Editing a nanobody against a bacterial thioesterase domain-containing protein

The starting design is a nanobody that rests its three CDR loops and part of its framework on a loop-rich patch of a bacterial thioesterase domain-containing protein. All structures and binding effects here are computed rather than measured.

Target sequence: MNEYIHKVKYYECDRMGITHHSNYIRIMEEARVDMLDRLGYGFEKMEAEGVVSPVMEVKCQYRKPTTFQDEIRVEIHLKAVSVFKFTYGYIGRKGDDIVFTGESTHCLTENGRPLKLRERYPKLFVTD

Starting nanobody: EVQLVESGGGLVQAGGSLRLSCVASGITSSLYYMAWYRQPPGNERDWVATILSKLIAYADSVKGRFTVSRDNAKNTLYLQMNSLEPEDTATYYCWDLRNDIWGQGTLVTVSS

Here is the predicted structure of the unmutated complex.
Amino acid sequence: MNEYIHKVKYYECDRMGITHHSNYIRIMEEARVDMLDRLGYGFEKMEAEGVVSPVMEVKCQYRKPTTFQDEIRVEIHLKAVSVFKFTYGYIGRKGDDIVFTGESTHCLTENGRPLKLRERYPKLFVTD
Amino acid sequence: EVQLVESGGGLVQAGGSLRLSCVASGITSSLYYMAWYRQPPGNERDWVATILSKLIAYADSVKGRFTVSRDNAKNTLYLQMNSLEPEDTATYYCWDLRNDIWGQGTLVTVSS
């Protein structure tokens, strides 16, 4: 299971004491980086190979508020794939509660040439 | 809805030049995630050039001869092709990576 744990930091909260909506986008990135690291596809290795993965779109739904020191467990899955474009889905939970859901859409290039995700990073297609 | 229309193709002698245009219509913020591909007769589409935000990259076979540029005010991506060779004969396509939309292509024929 591709799960990342984020503990909400004091500076991530707004004046009302709840996690500012913008920080969920950063939490999604943390989950993505963590998953890639665990698969041996870390950003340092990708960058050394000339591989870039721009983020083209992010969507987020805020289901329940979170606050300082809450632990958000973030699941990430490969949700949709075309030849050159792919979408991750995210589910964040606090205990049994879903607190956010999201999606991010990407492509991959190697020295500028668009890559096929399945051919280059096959381990992303292995589900738990 | 995004649509892409390529133009500027035609018949040119080897050593000549052409400038291809790709006009995007519909809601688009900029031409920052785009590519040019070409399909030689009887072959698969082959990569020519990519724009990813600030990065512009070219296939080795066209480096130094082809230049990509864009005019955001006109919502147009250009491919300037110089020193054309018969091997450059193909239908040229622009591709919007963000929306996964291809144009219908414009035919370039380079005679020897």

Numbering is sequential along each chain, not an antibody scheme. The binder's W47 lies against the target's G112, R113 and P114, while D46 forms a salt bridge with that arginine and T50 hydrogen-bonds to the glycine's backbone. Binder Y33 and R98 touch target M56, L52 meets target P54 and T109, and W95 rests on target F84 and P114. Each mutant is made from, and compared with, the best design so far, called the reference.

L52R with D100F appears, in the prediction, to impair binding severely. In the reference, L52 lies against target P54 and T109, and D100 grazes target S82 and K85. The mutant cannot be placed reliably, so contacts do not show which edit is responsible.

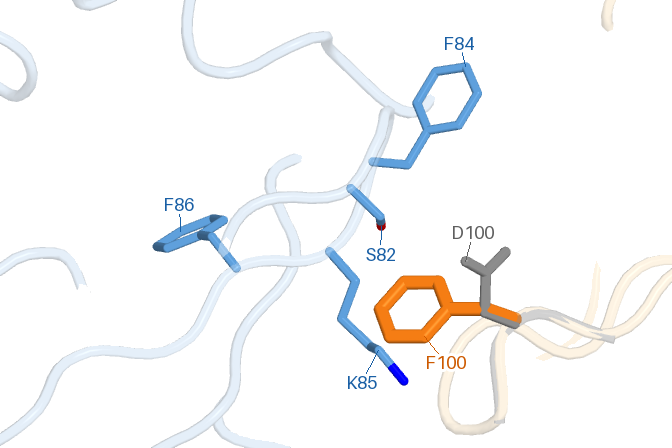
D100F laid onto the earlier pose near target S82, F84 and K85, with the old side chain gray, the new one orange and target residues blue. Each close-up shows one of several predicted models, with close polar atoms joined by dashes; the text goes by what most predictions agree on, which may be fewer bonds.

Here D100E raises predicted binding. Where aspartate only brushed the target's S82 and K85, this CDR3 glutamate hydrogen-bonds to the serine and forms a salt bridge with the lysine. Its extra methylene probably brings the charge within reach. Although binder W95 loses target P114, the mutant becomes the reference.

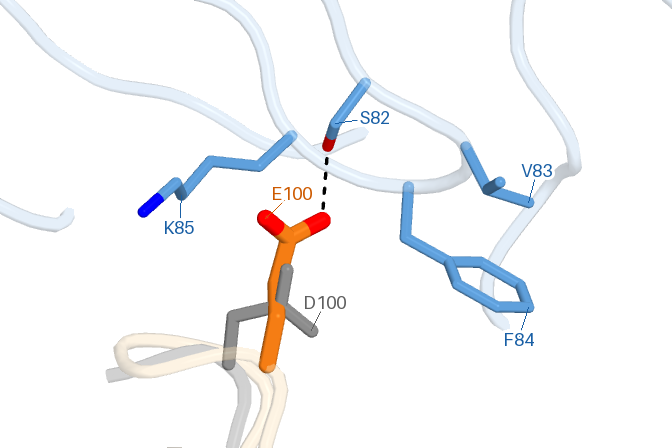
D100E beside target S82, V83, F84 and K85.

Carrying T50I and L97M, the binder is predicted to interact far more weakly than the reference. Isoleucine lacks the hydroxyl that T50 can offer the target's G112 backbone, and L97 had rested on target P114. With no dependable pose, the two effects cannot be separated.

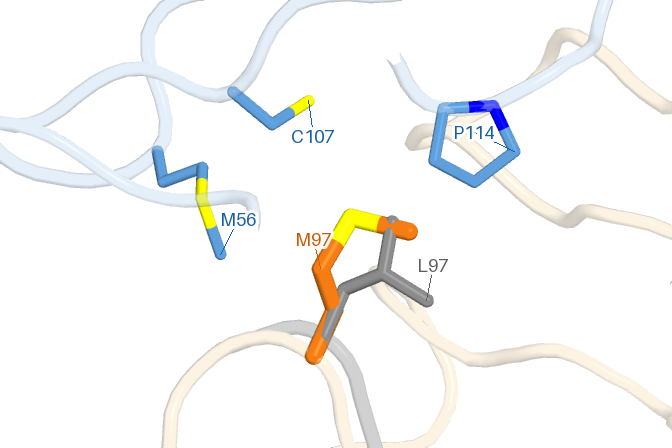
L97M near target M56, C107 and P114.

T50W with R98E appears to impair modelled binding greatly. Tryptophan puts a bulky ring where threonine bonded to target G112, and glutamate reverses the charge of a residue whose backbone bonded to target K85. Either could be costly, but the mutant's placement is too uncertain to tell.

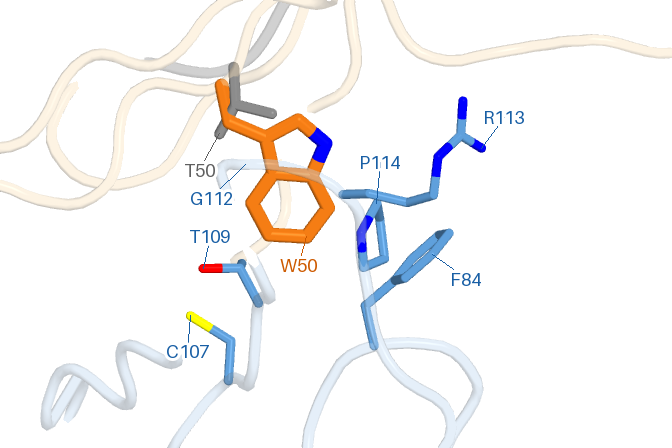
T50W near target T109, G112, R113 and P114.

Here T50I, L97I and R98K together lower predicted binding sharply, leaving no trustworthy pose. The CDR3 edits, beside target P114 and K85, are chemically mild. Suspicion therefore falls on losing the threonine that bonds to target G112, though that edit is not isolated.

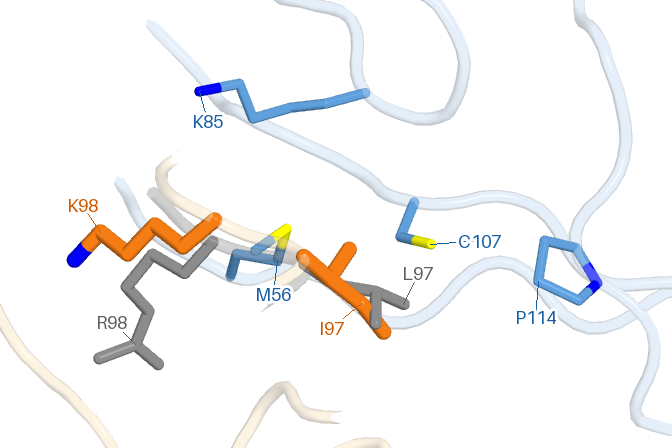
L97I and R98K near target M56, K85, C107 and P114.

Carrying T50D and L52F, the binder has a much weaker computed interaction than the reference, and its position is unresolved. Aspartate cannot donate a hydrogen bond to target G112 as threonine can, and phenylalanine adds bulk where leucine skimmed target P54 and T109. Neither explanation is established.

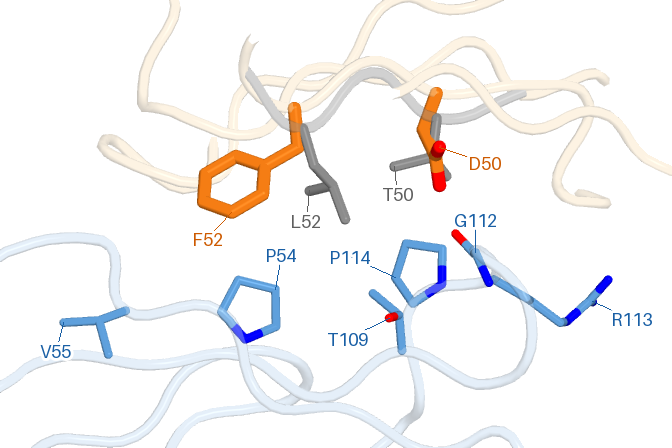
L52F and T50D laid onto the earlier pose near target P54, T109 and G112.

W95L with L97M appears to improve predicted binding. In CDR3, the smaller L95 still touches target F84, while M97 keeps target P114 and extends to M56 and C107. Binder E100 trades its salt bridge for hydrogen bonds to the target's F84 and K85 backbone, and framework W102 joins in against F84. Trimming the tryptophan may let the loop settle more closely, but the edits share the credit. Both enter the reference, although L97M earlier fared badly alongside T50I.

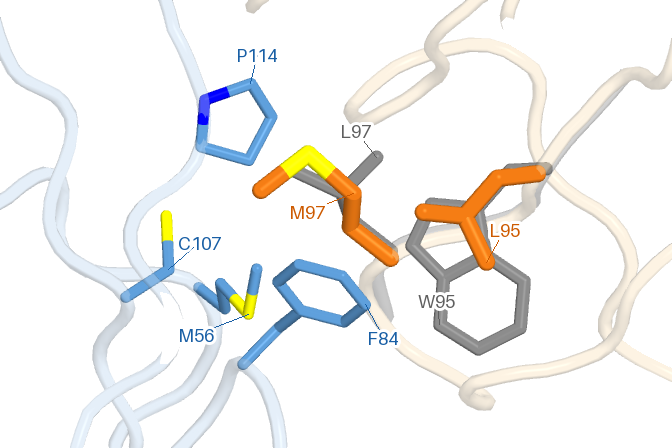
L97M and W95L with target M56, F84, C107 and P114.

Here Y33G and L52R lower computed binding steeply. Glycine gives up the CDR1 tyrosine's contact with target M56 and its hydrogen bond to the V55 backbone, while R52 lies against target P54. Stripping a ring from this nonpolar patch and adding a charge beside it probably suits it poorly.

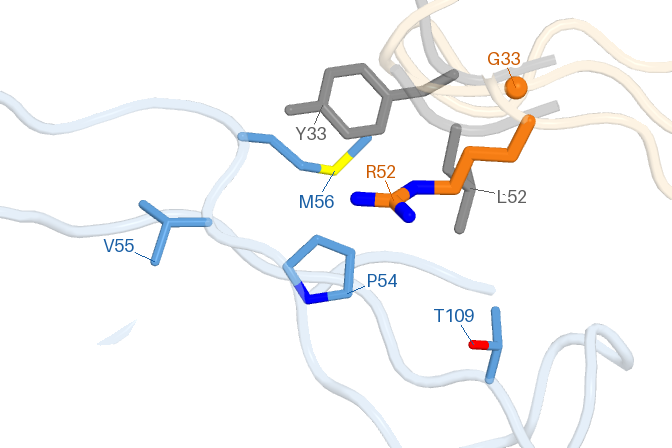
L52R and Y33G with target P54, V55, M56 and T109.

Carrying L95F and R98Y, the binder roughly matches the reference in predicted strength. F95 keeps target F84, and Y98 retains the backbone bond to target K85 while touching M56 and hydrogen-bonding to E57. Losses elsewhere, including binder W102's contact with target F84, may offset those gains. The reference stays.

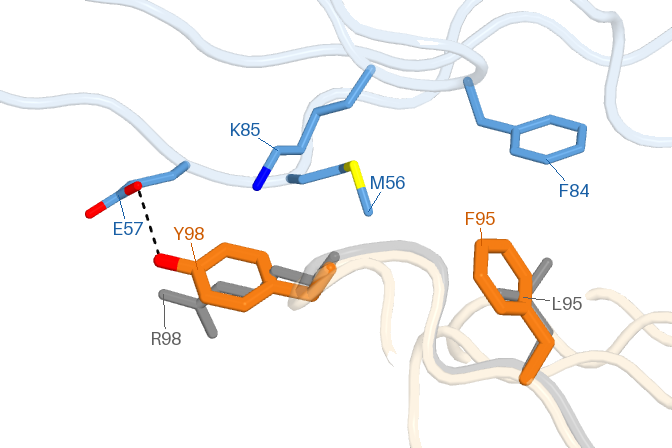
R98Y and L95F with target M56, E57, F84 and K85.

Y33I with E100I appears to impair binding in the model. I33 still touches target M56 but drops the bond to V55. I100 stays against target F84 and K85 but cannot make glutamate's hydrogen bonds to S82 and the adjoining backbone, a plausible source of the loss.

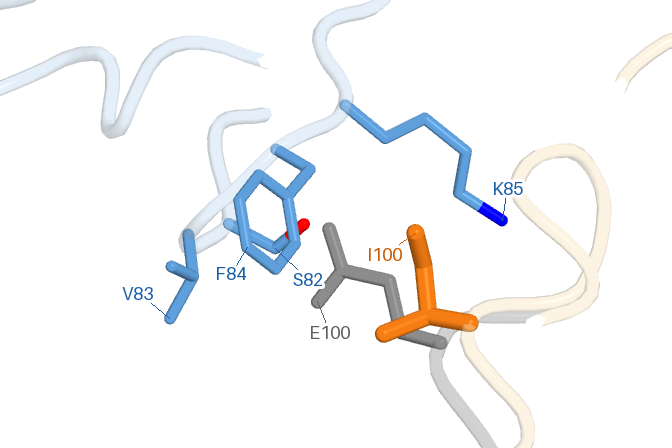
E100I beside target S82, V83, F84 and K85.

Here Y33F and L52I raise predicted binding. F33 keeps target M56 while giving up the hydrogen bond to V55, and I52 in CDR2 sits against target P54, which leucine only grazed. Nonpolar fit seems to matter more here than that bond. The pair is carried forward.

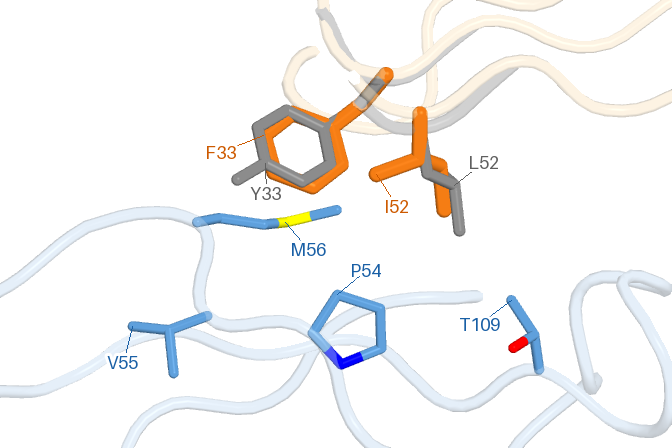
Y33F and L52I with target P54, V55, M56 and T109.

Carrying S53L and L95W, the binder is expected to hold the target more weakly than the reference does. Binder position 53 makes no lasting contact either way. W95 adds target P114 to F84, but binder E100 loses its bonds to the F84 and K85 backbone and regains the salt bridge. The large ring may keep CDR3 from seating closely.

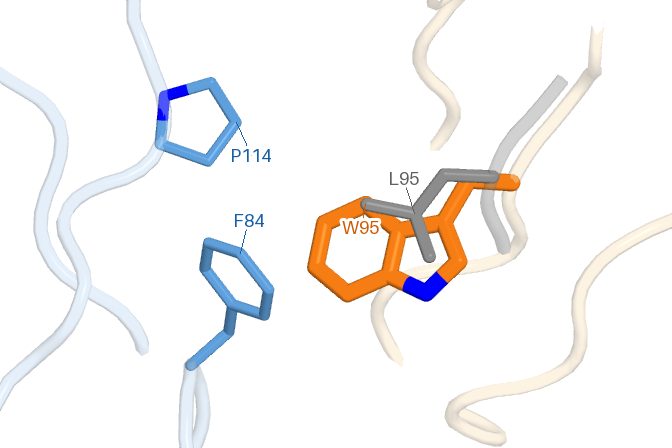
L95W with target F84 and P114.

I52Y with M97Q appears to impair predicted binding heavily. Y52 still meets target P54, while Q97 keeps target P114 and exchanges C107 for F84. A polar amide may be unwelcome among these nonpolar groups, or the tyrosine too large. Contacts are gained elsewhere, so they alone do not explain the drop.

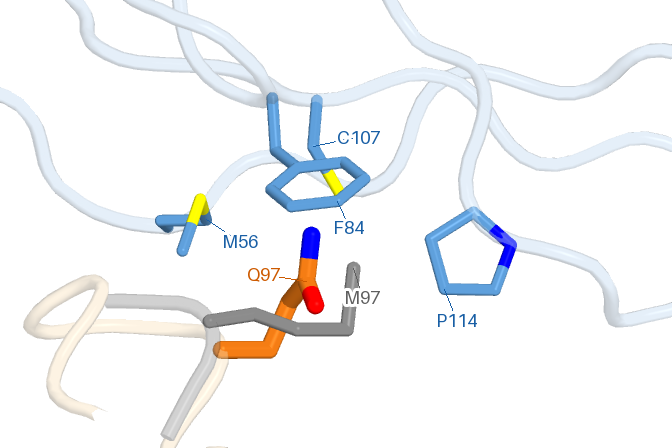
M97Q with target M56, F84, C107 and P114.

Here F33Y and R98V lower modelled binding. Y33 recovers the hydrogen bond to target V55. V98 keeps the backbone bond to target K85, which needs no particular side chain, but loses arginine's bond to the target's M56 backbone. The recovered bond seems insufficient to compensate.

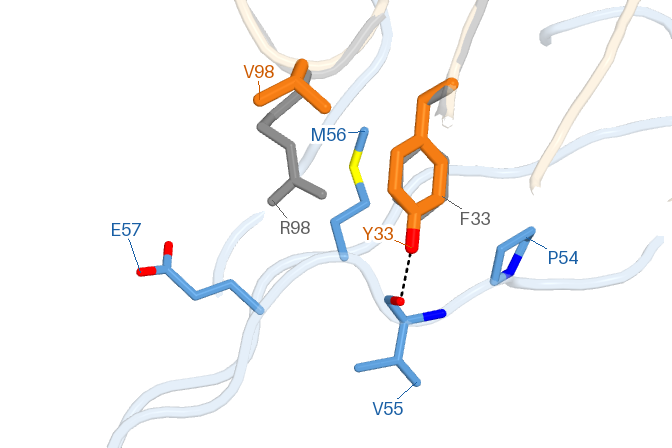
F33Y and R98V with target P54, V55, M56 and E57.

Carrying F33I and M97L, the binder has a computed interaction about equal to the reference's. I33 keeps target M56 and picks up P54 as binder I52 loses it. L97 holds target P114 and swaps C107 for F84. The patch seems to tolerate some reshuffling of hydrophobic side chains, but the edits are not kept.

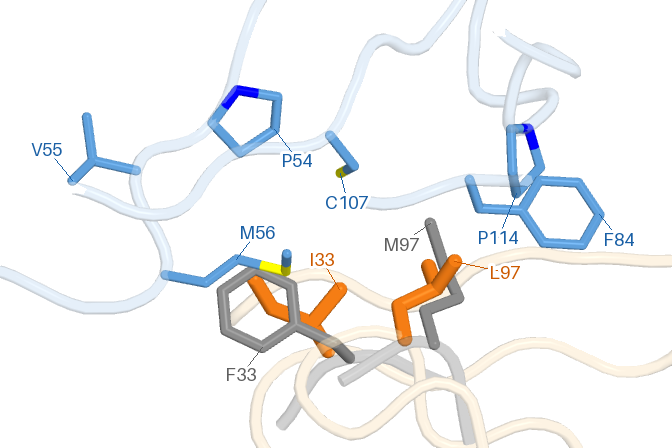
M97L and F33I with target P54, M56, F84, C107 and P114.

F33W with I52V appears to weaken predicted binding. Tryptophan spreads from target M56 onto P54, V55 and C107, while the shorter V52 loses its hold on P54. Broader coverage at one position does not guarantee a better interface.

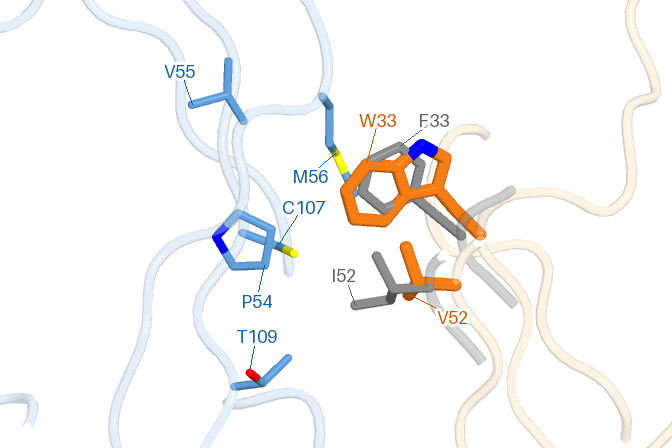
F33W and I52V with target P54, V55, M56 and C107.

Here S29A keeps computed binding about steady. Neither side chain at this CDR1 position has a persistent target contact, which fits the result. The reference is unchanged.

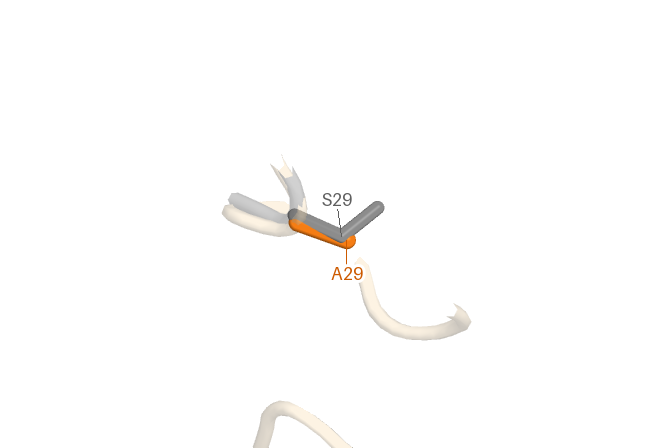
S29A, with no target residue close enough to draw.

Carrying Y32D, A57S and N99S, the binder is predicted to interact more strongly than the reference, and replaces it. Position 32 remains without steady contact, S57 touches target G112 as alanine did, and S99 newly brushes target K85. These contacts explain little. The benefit may be indirect, since binder F33 gains target P54 and C107, and binder R98 now leans on target M56.

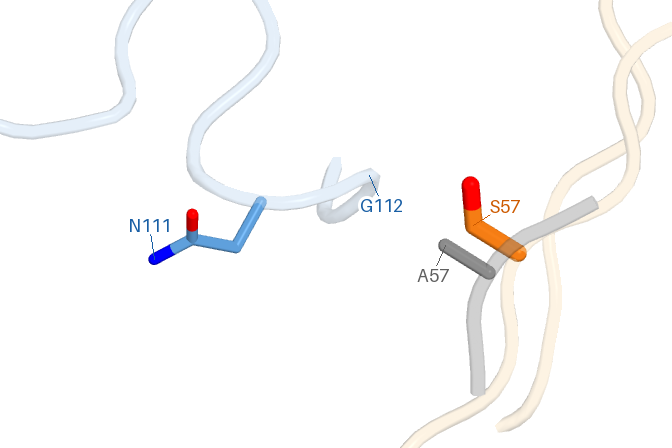
A57S beside target N111 and G112.

E100M appears to impair predicted binding. Methionine touches target F84 and K85 but loses the hydrogen bonds to S82 and the V83 to K85 backbone, and binder W102 parts from F84. As a lone edit of similar length, it suggests that the carboxylate matters as well as the reach.

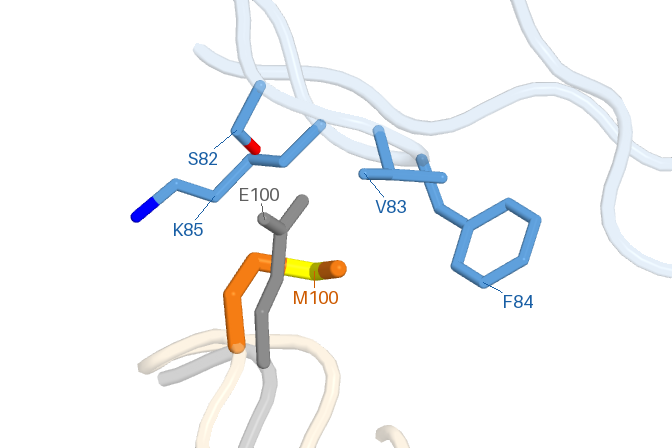
E100M beside target S82, V83, F84 and K85.

The best design overall carries Y32D, Y33F, L52I, A57S, W95L, L97M, N99S and D100E. It is predicted to bind far better than the start, with a confidently modelled interface.

Final nanobody: EVQLVESGGGLVQAGGSLRLSCVASGITSSLDFMAWYRQPPGNERDWVATIISKLISYADSVKGRFTVSRDNAKNTLYLQMNSLEPEDTATYYCLDMRSEIWGQGTLVTVSS

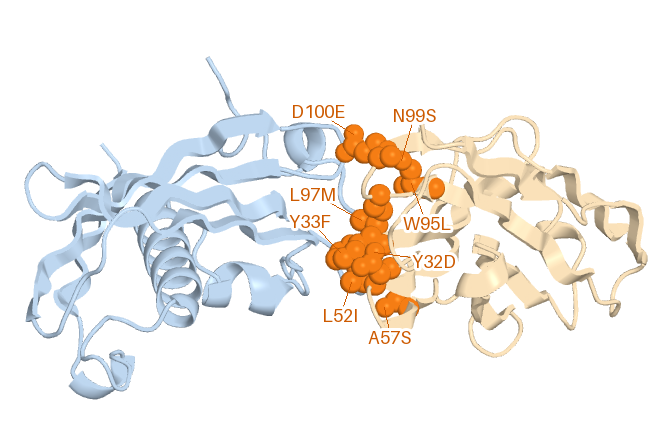
The final complex, with the target pale blue, the binder pale orange and side chains that differ from the start as orange spheres.

The predictions most clearly favor glutamate at binder position 100, long and polar enough to hydrogen-bond along the target's S82 to K85 loop. Alone, both aspartate and methionine do worse. Against the target's nonpolar P54, M56, F84, C107 and P114, they favor moderately sized hydrophobic side chains: the binder's F33, I52, L95 and M97, supported by framework Y37 and W102. Those preferences come from combined edits and allow some substitution.

They also favor keeping binder T50 against the target's G112 backbone, and a side chain at 98 that can hydrogen-bond near target M56, such as arginine. Binder D46 and W47 hold the target loop around R113, though neither was varied. The changes to avoid, each seen only alongside other edits, are replacing T50, glycine or tryptophan at 33, arginine or an aromatic ring at 52, tryptophan at 95 and glutamine at 97.